The target is a periplasmic divalent cation tolerance protein from Pseudomonadota, or possibly one domain of it: MHSQYIQLQVTVNDRKLAEQLIRALLQKRLIACGQCLPKMDSYYQWQGKIAIDEEYLLLLKTRRQHYQAAEQMIIKHHPYETPEIIATDIAVGHKAYLTWIQDET

The starting binder is a nanobody, numbered sequentially along its chain: QVQLQESGGGLVQAGGSLRLSCAASGGTDSIFVMAWFRQAPGKAREFAAGITVVNGLTDYEDSVKGRFTISRDNAKNTMYLQMNSLKPEDTAVYYCAARGKLAGRSNSWRDDFSYWGKGTQVTVSS

Structure prediction before any mutation:
């Protein structure tokens, strides 16, 4: 199933960078909405061991057609060489909210 | 290789102002953060101020916050440090430094700088 509407999930290690990234994407109308969740622990494989670091999760609402441009802007501003940038389909949603995503992107 | 050249150091009276410059050249497309470090006589080198190249996000050590302003001219690949309300304790060699993106997910921006200038002396007389 391919929705026209997607949510991007991006992690970053600095709250100020997260805010700037969201603002940049909004200004370019590449997303309609972004949330920066509270600081969390990320567990991941690194150099043969389990590493634990504090990160922020970003949830970004947009249209599928903007994914490539949004990804390029995220990479440009992102502090990691290999950033977490993934997207999931919004399978169903409140019609007025989805229309608003279309109108603002 | 990235090369960093500081300028603008000198002697200034307490309460005065000074502006440092750092010109970056070479493979500068690999730089994500530029910063100023300083080293007073007999002390360890310490972070003073930093700026992200693409985002322009700034970070200041507490003792300089409100008095120092870091900025960057992207067209010239030049970073500046405007130092106001200088105190004798600001006397140090000031180093320009640069680093790339993080290979891991460390939350420290003040560490692992790969490129360093030779330093410029700032002396604040009482």

The site centers on a target loop running from His78 to Glu81, flanked by helical residues (Lys16, Leu17, Gln20, Ile75 to His77) and strand residues (Tyr44, Trp46, Asp53, Glu55). The nanobody's CDR1 places Phe32 against target His77, His78 and Pro79, while its CDR2 lies over the helices. CDR3 follows the loop backbone and reaches toward the strands and target Asn13 and Asp14. All structures and binding outcomes here are computed, not measured.

We begin with G56S and L102I, and predicted affinity is lower. The binder's Gly56 makes no lasting contact, whereas Leu102 pairs its backbone with target Pro79 and Glu81 and rests against Tyr80. A β-branched isoleucine might strain that pairing, but the mutant cannot be placed reliably, and either mutation could be responsible.

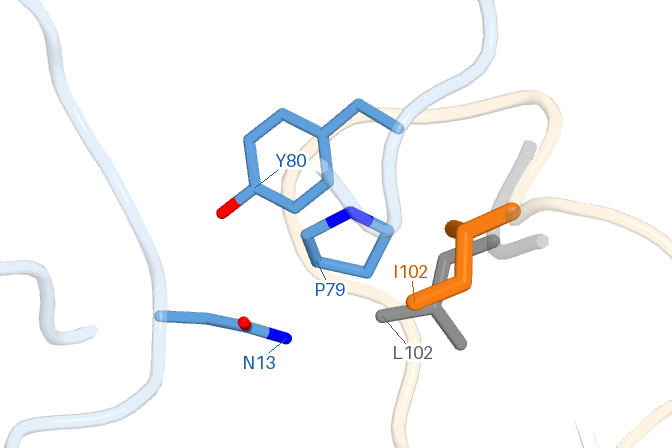
L102I beside target Asn13, Pro79 and Tyr80, with the old side chain gray, the new one orange and target residues blue. Here and below, any dashes link polar atoms that lie close in one sampled model; the description keeps to bonds found in a majority of the models.

L102Y with G104Y is expected to be a weaker binder. Gly104 in CDR3 only grazes target Trp46 and Tyr80. Two added rings may crowd this stretch, although no dependable model of the complex emerges to show it.

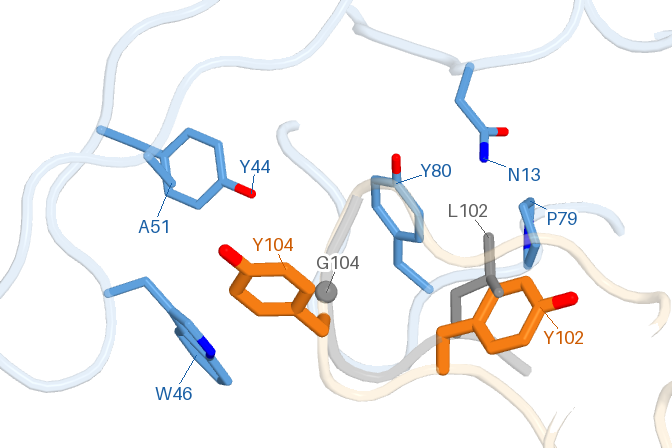
L102Y and G104Y among target Tyr44, Trp46, Pro79 and Tyr80.

Combining V54I and G104D leaves predicted affinity about unchanged. Ile54 in CDR2 meets target Lys76 and His77 just as valine does. Asp104 settles against target Trp46 while the binder's Ala103 leaves it, so contacts are largely traded. The starting sequence remains the working design.

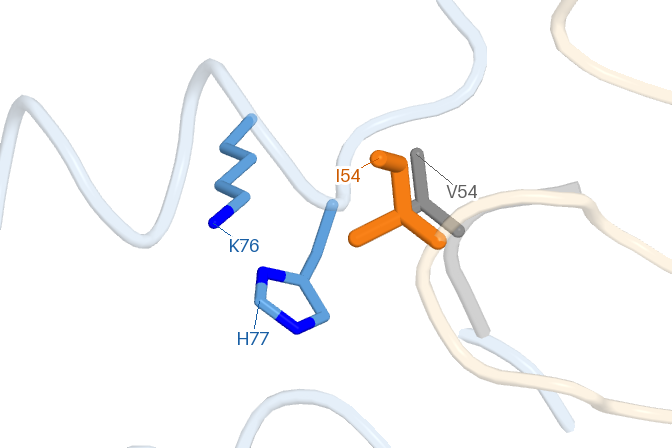
V54I next to target Lys76 and His77.

When V54I is paired with K101L, predicted affinity is much lower, and the binding mode becomes uncertain. The binder's Lys101 runs along target Pro79, Tyr80 and Glu81 and hydrogen-bonds to the backbone of Ile75 and His78. Those carbonyls lie around the end of a helix, a natural place for an ammonium group, and leucine has nothing to donate to them.

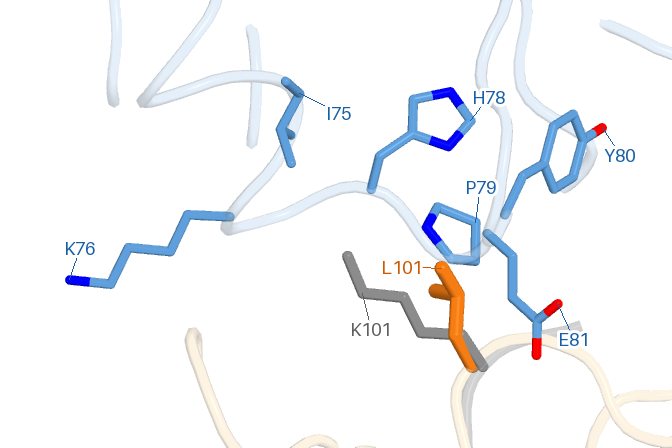
K101L, overlaid on the working design's pose, with target Ile75, His78 and Pro79 to Glu81.

The L102R, A103P mutant is expected to be a far weaker binder. Ala103 normally touches target Trp46. Proline would remove an amide hydrogen and restrict the chain just beside position 102's backbone pairing, but with no trustworthy pose, its effect cannot be separated from arginine's.

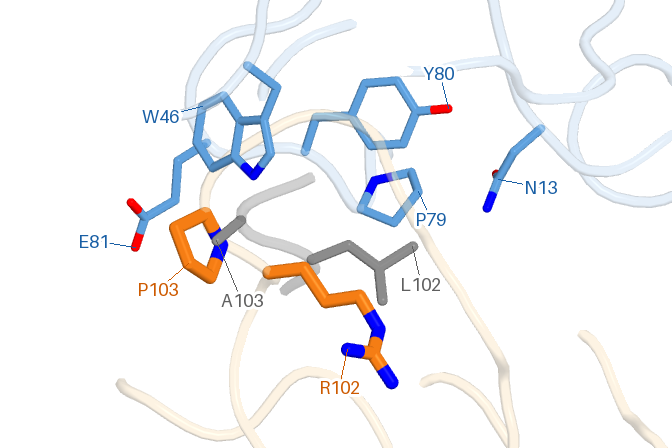
L102R and A103P near target Trp46, Pro79, Tyr80 and Glu81.

For V54T plus K101L, predicted affinity is far lower, again without a convincing complex. Threonine makes the contact with target Lys76 and His77 more polar, but the recurring mutation is K101L. The same result with different partners points toward the loss of the lysine's hydrogen bonds.

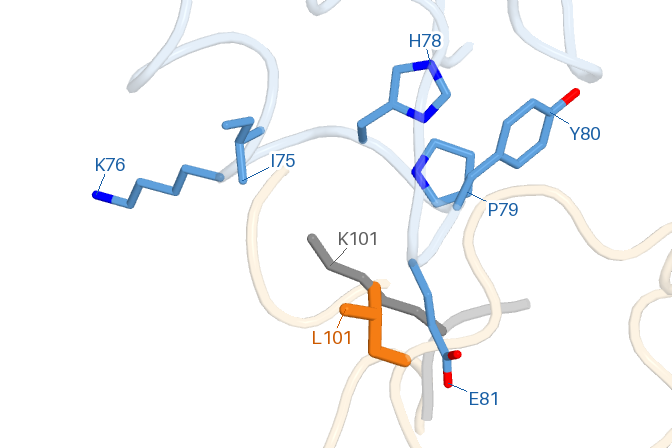
K101L, superimposed on the working design's pose, beside target Ile75, Lys76, His78 and Glu81.

L57V with G104D is expected to be a stronger binder and becomes the working design. Val57 in CDR2 keeps leucine's contacts with target Lys16, Leu17 and Gln20, and Asp104 again replaces Ala103 against target Trp46. The binder's Thr58 backbone now hydrogen-bonds to target Lys16, Asp59 forms a salt bridge with that lysine, and Phe32 reaches target Leu17. The shorter valine may let CDR2 sit closer, though it is not tested alone.

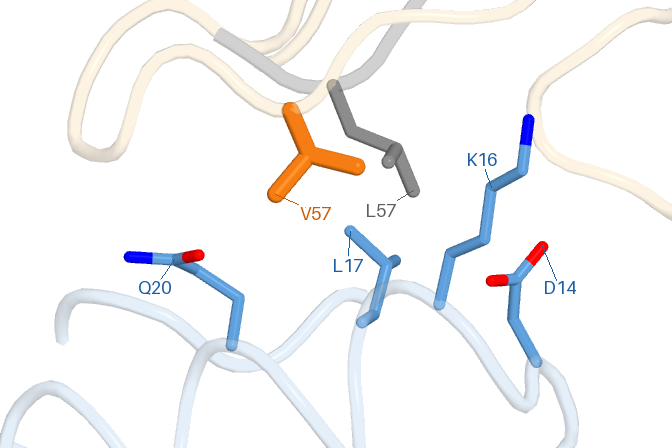
L57V against target Lys16, Leu17 and Gln20.

Adding D59N and L102Q gives higher predicted affinity, and both are carried forward. Asn59 gives up the salt bridge to target Lys16, while Gln102 preserves the backbone pairing and the Tyr80 contact. The mutated residues' own contacts do not explain the gain. Elsewhere, the binder's Asn55 gains a hydrogen bond to the target His77 backbone, and Arg105 bonds through its backbone to target Tyr44.

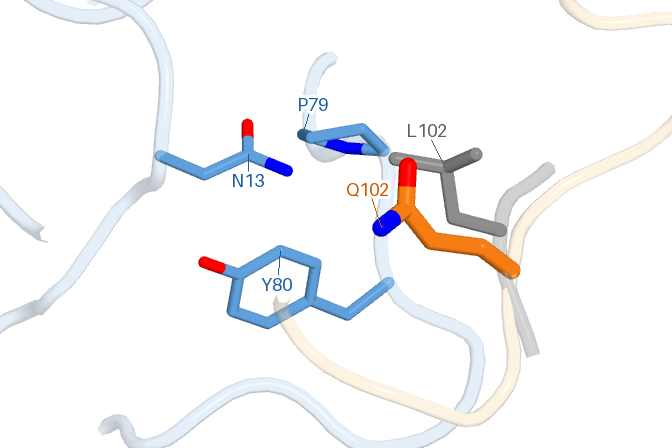
L102Q alongside target Asn13, Pro79 and Tyr80.

With F32Y and T52I, predicted affinity stays much the same, and neither is kept. Tyr32 retains the ring's contacts and hydrogen-bonds to the target His77 backbone, but the binder's Asn55 loses its own bond there, so the changes may cancel. Position 52 in CDR2 only brushes target Leu17 with either side chain.

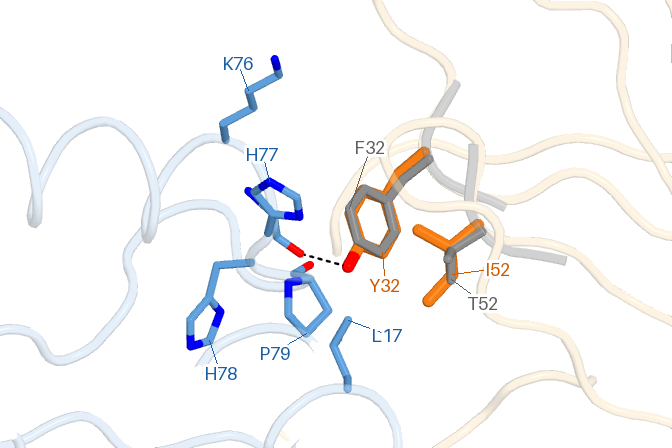
F32Y and T52I near target Leu17, His77, His78 and Pro79.

The mutant carrying F32Q and V57A is expected to be a much weaker binder. Gln32 merely skims target Lys76 and His78, where phenylalanine covers His77 to Pro79. Ala57 hardly reaches target Leu17 and Gln20. Both mutations remove nonpolar surface, and both probably contribute.

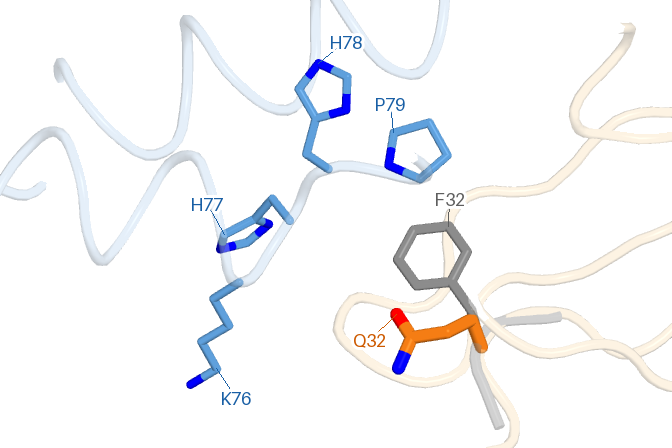
F32Q facing target Lys76, His77, His78 and Pro79.

V57T together with Q102L gives much lower predicted affinity and no well-defined complex. Leu102 has already been accommodated in earlier working designs, so suspicion falls on Thr57. It has valine's shape but would put a hydroxyl against the hydrophobic target Leu17.

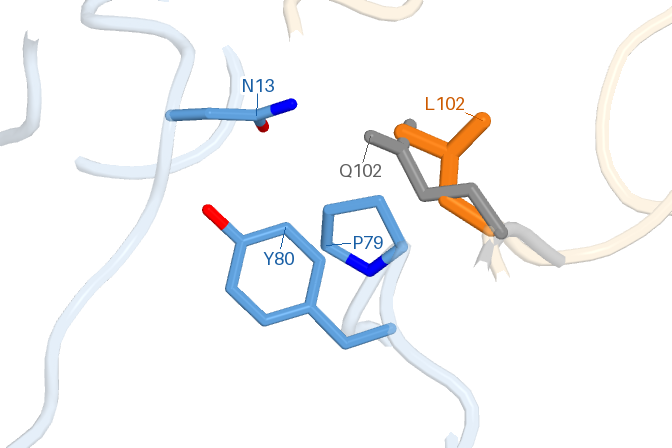
Q102L near target Asn13, Pro79 and Tyr80.

Predicted affinity is lower for Q102N with R105H. Asn102 keeps the backbone pairing but falls short of target Tyr80. His105 still lies against target Tyr44 and Tyr80 and hydrogen-bonds to target Glu55, but arginine's salt bridges to Glu55 and Glu84 are gone. A shorter, mostly neutral side chain is plausibly a poorer match for this acidic patch.

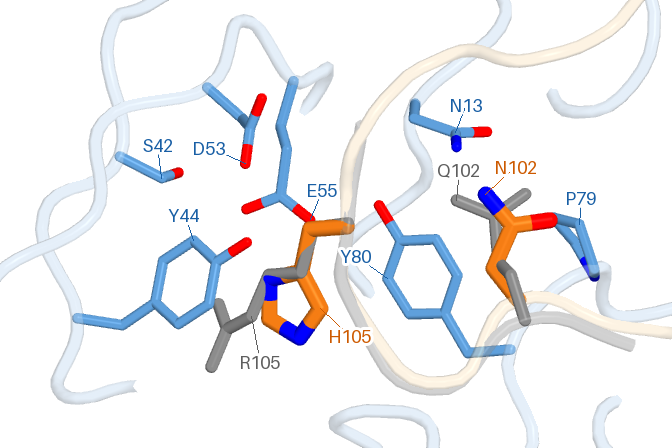
R105H and Q102N with target Tyr44, Asp53, Glu55, Pro79 and Tyr80.

F32N and D104W make what is expected to be a far weaker binder. Asn32 keeps only a glancing contact with target Pro79, echoing Gln32. Trp104 touches target Trp46, as aspartate does, so its extra bulk finds no new partner to offset the lost phenylalanine.

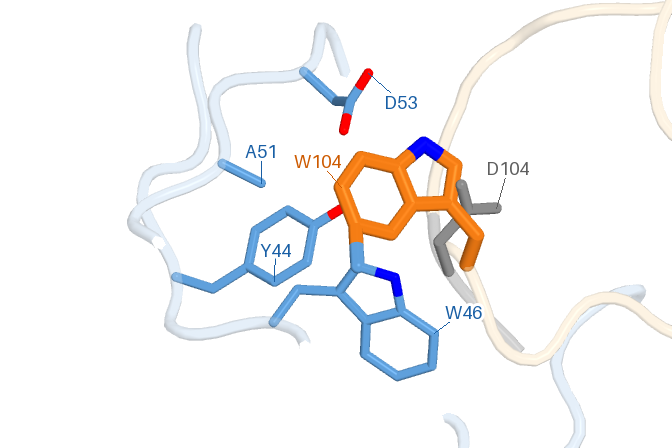
D104W beside target Tyr44, Trp46, Ala51 and Asp53.

With F32S and N107H, predicted affinity is far lower, and the nanobody has no reliable placement. The mutations remove the Phe32 ring and replace Asn107, which hydrogen-bonds to the target Asn13 backbone. The result fits the other small polar residues at 32, leaving histidine's share unknown.

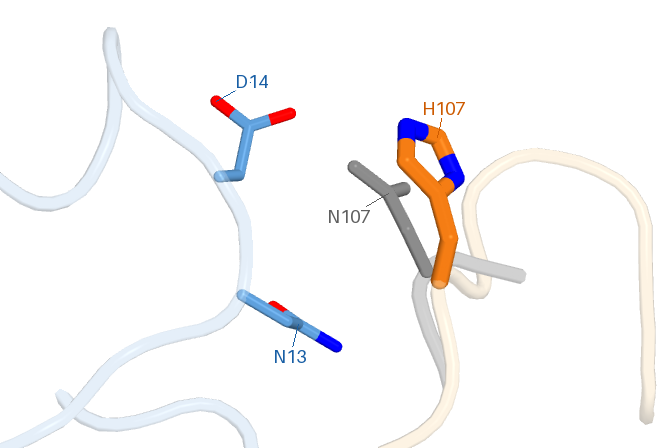
N107H next to target Asn13 and Asp14.

K101Y plus Q102I is expected to be a much weaker binder, with no credible bound arrangement. Tyrosine is unlikely to reproduce lysine's bonds to the target Ile75 and His78 backbone, and isoleucine again puts a β-branch at the backbone pairing. Either could unseat CDR3.

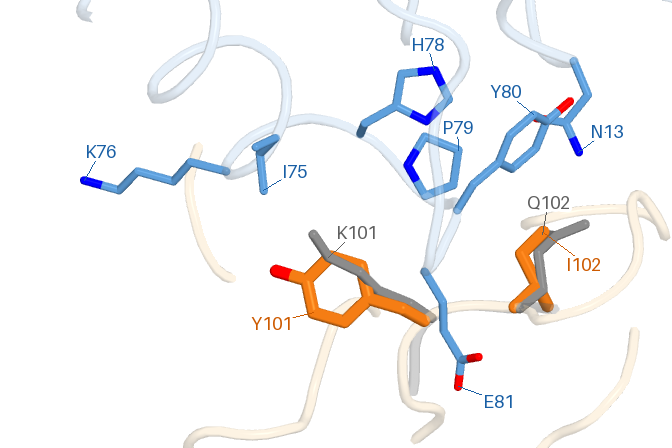
K101Y and Q102I along target Ile75, His78, Pro79, Tyr80 and Glu81.

For N55Q with W109R, predicted affinity is much lower. The longer Gln55 in CDR2 touches target Gln20 and His77 but loses asparagine's hydrogen bonds to His77. Trp109 in CDR3 donates a hydrogen bond to target Asp14, and although arginine might seem a good partner for that acid, it makes no persistent contact.

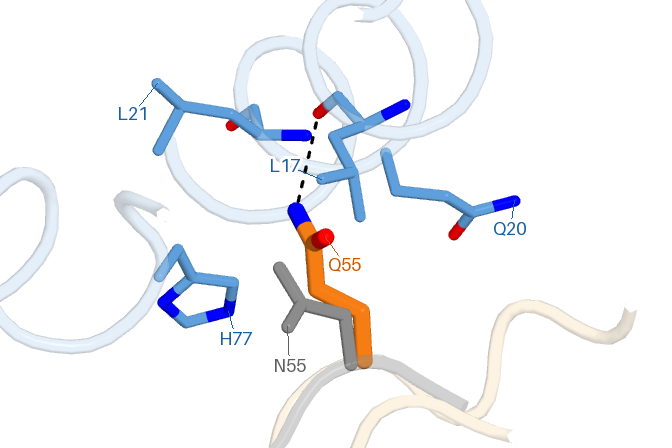
N55Q among target Leu17, Gln20, Leu21 and His77.

Q102L and D104G, both reversions, give a mutant expected to be a weaker binder. Leu102 keeps the backbone pairing but here misses target Tyr80, and Gly104 scarcely meets Trp46. The hydrogen bonds from Asn55 to the target His77 backbone and from Arg105 to target Tyr44 also disappear, suggesting that this pair of positions helps seat other residues.

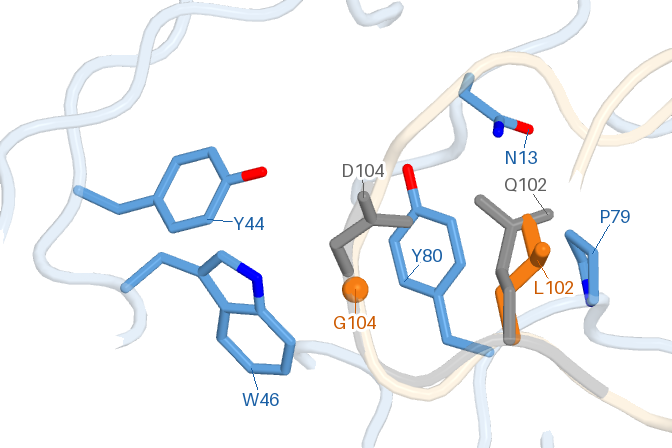
Q102L and D104G near target Tyr44, Trp46, Pro79 and Tyr80.

V54I with N107Y has higher predicted affinity and becomes the working design. Ile54 keeps the same partners as valine. Tyr107 bonds through its backbone to target Asn13 and lays its ring against Leu17, Pro79 and Tyr80, linking helix and loop. The binder's Phe32 also regains target Leu17, though Gln102 leaves Tyr80. Tyrosine's new nonpolar contacts are the likelier source of the gain, but the mutations are not separated.

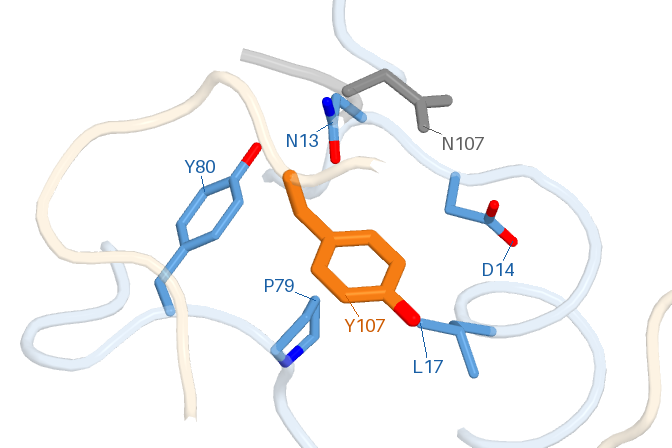
N107Y amid target Asn13, Leu17, Pro79 and Tyr80.

The F32Y, D104Y mutant is expected to be a far weaker binder. Tyr32 hydrogen-bonds to the target His77 backbone but no longer nestles against Leu17 or His77, and the binder's Ile54 also leaves His77. Tyr104 keeps target Tyr44 and Trp46, adds Ala51 and removes a negative charge near target Asp53, yet Arg105 loses its hydrogen bond to Tyr44. Since Tyr32 appears in an earlier neutral mutant, bulk at 104 is a suspect, though the background has changed.

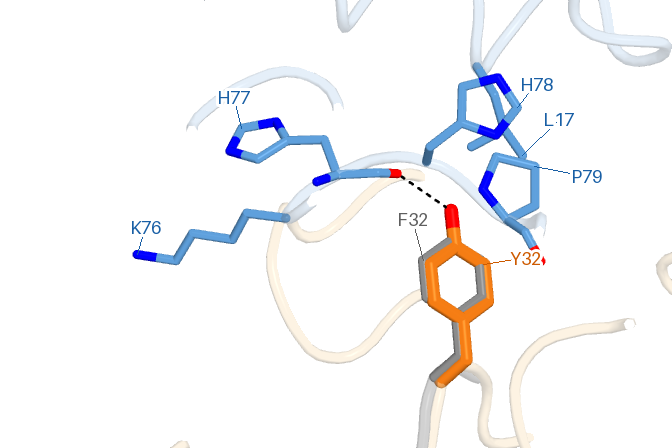
F32Y with target Leu17, Lys76, His77, His78 and Pro79.

The best design overall carries V54I, L57V, D59N, L102Q, G104D and N107Y. Its modelled interface is confident, and its predicted affinity is far higher than the starting nanobody's: QVQLQESGGGLVQAGGSLRLSCAASGGTDSIFVMAWFRQAPGKAREFAAGITVINGVTNYEDSVKGRFTISRDNAKNTMYLQMNSLKPEDTAVYYCAARGKQADRSYSWRDDFSYWGKGTQVTVSS

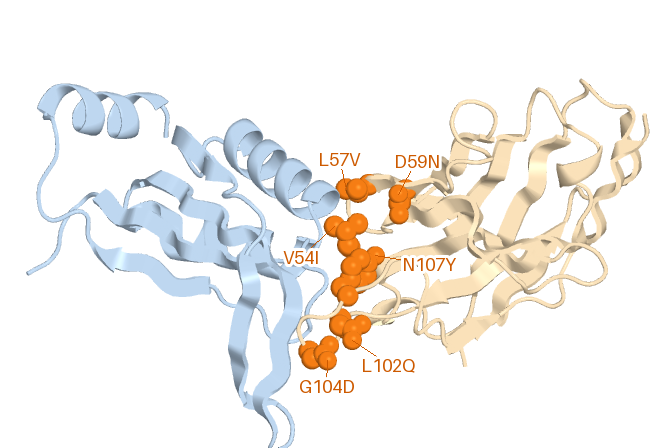
The final complex, with the target pale blue, the binder pale orange and side chains that differ from the start as orange spheres.

The predictions favor a binder that grips the target's His78 to Glu81 loop through its backbone and covers the neighboring nonpolar surface. In CDR3, that means lysine at 101 for the carbonyls of target Ile75 and His78, and backbone pairing at 102, where glutamine does well. Arginine at 105 suits target Glu55 and Glu84, tyrosine at 107 spans Leu17, Pro79 and Tyr80, and tryptophan at 109 bonds to Asp14. A modest side chain at 104 meets target Trp46, with aspartate accepted despite the nearby target Asp53.

In the other loops, the models prefer phenylalanine at 32 over target His77 to Pro79, valine or isoleucine at 54, asparagine at 55 for target His77, and valine at 57 against Leu17. Mutants fare poorly when they replace Lys101 or carry small polar residues at 32, alanine or threonine at 57, isoleucine at 102, proline at 103 or an aromatic ring at 104. Because every mutation is made alongside another, these preferences are inferences, best supported where the same pattern recurs with different partners.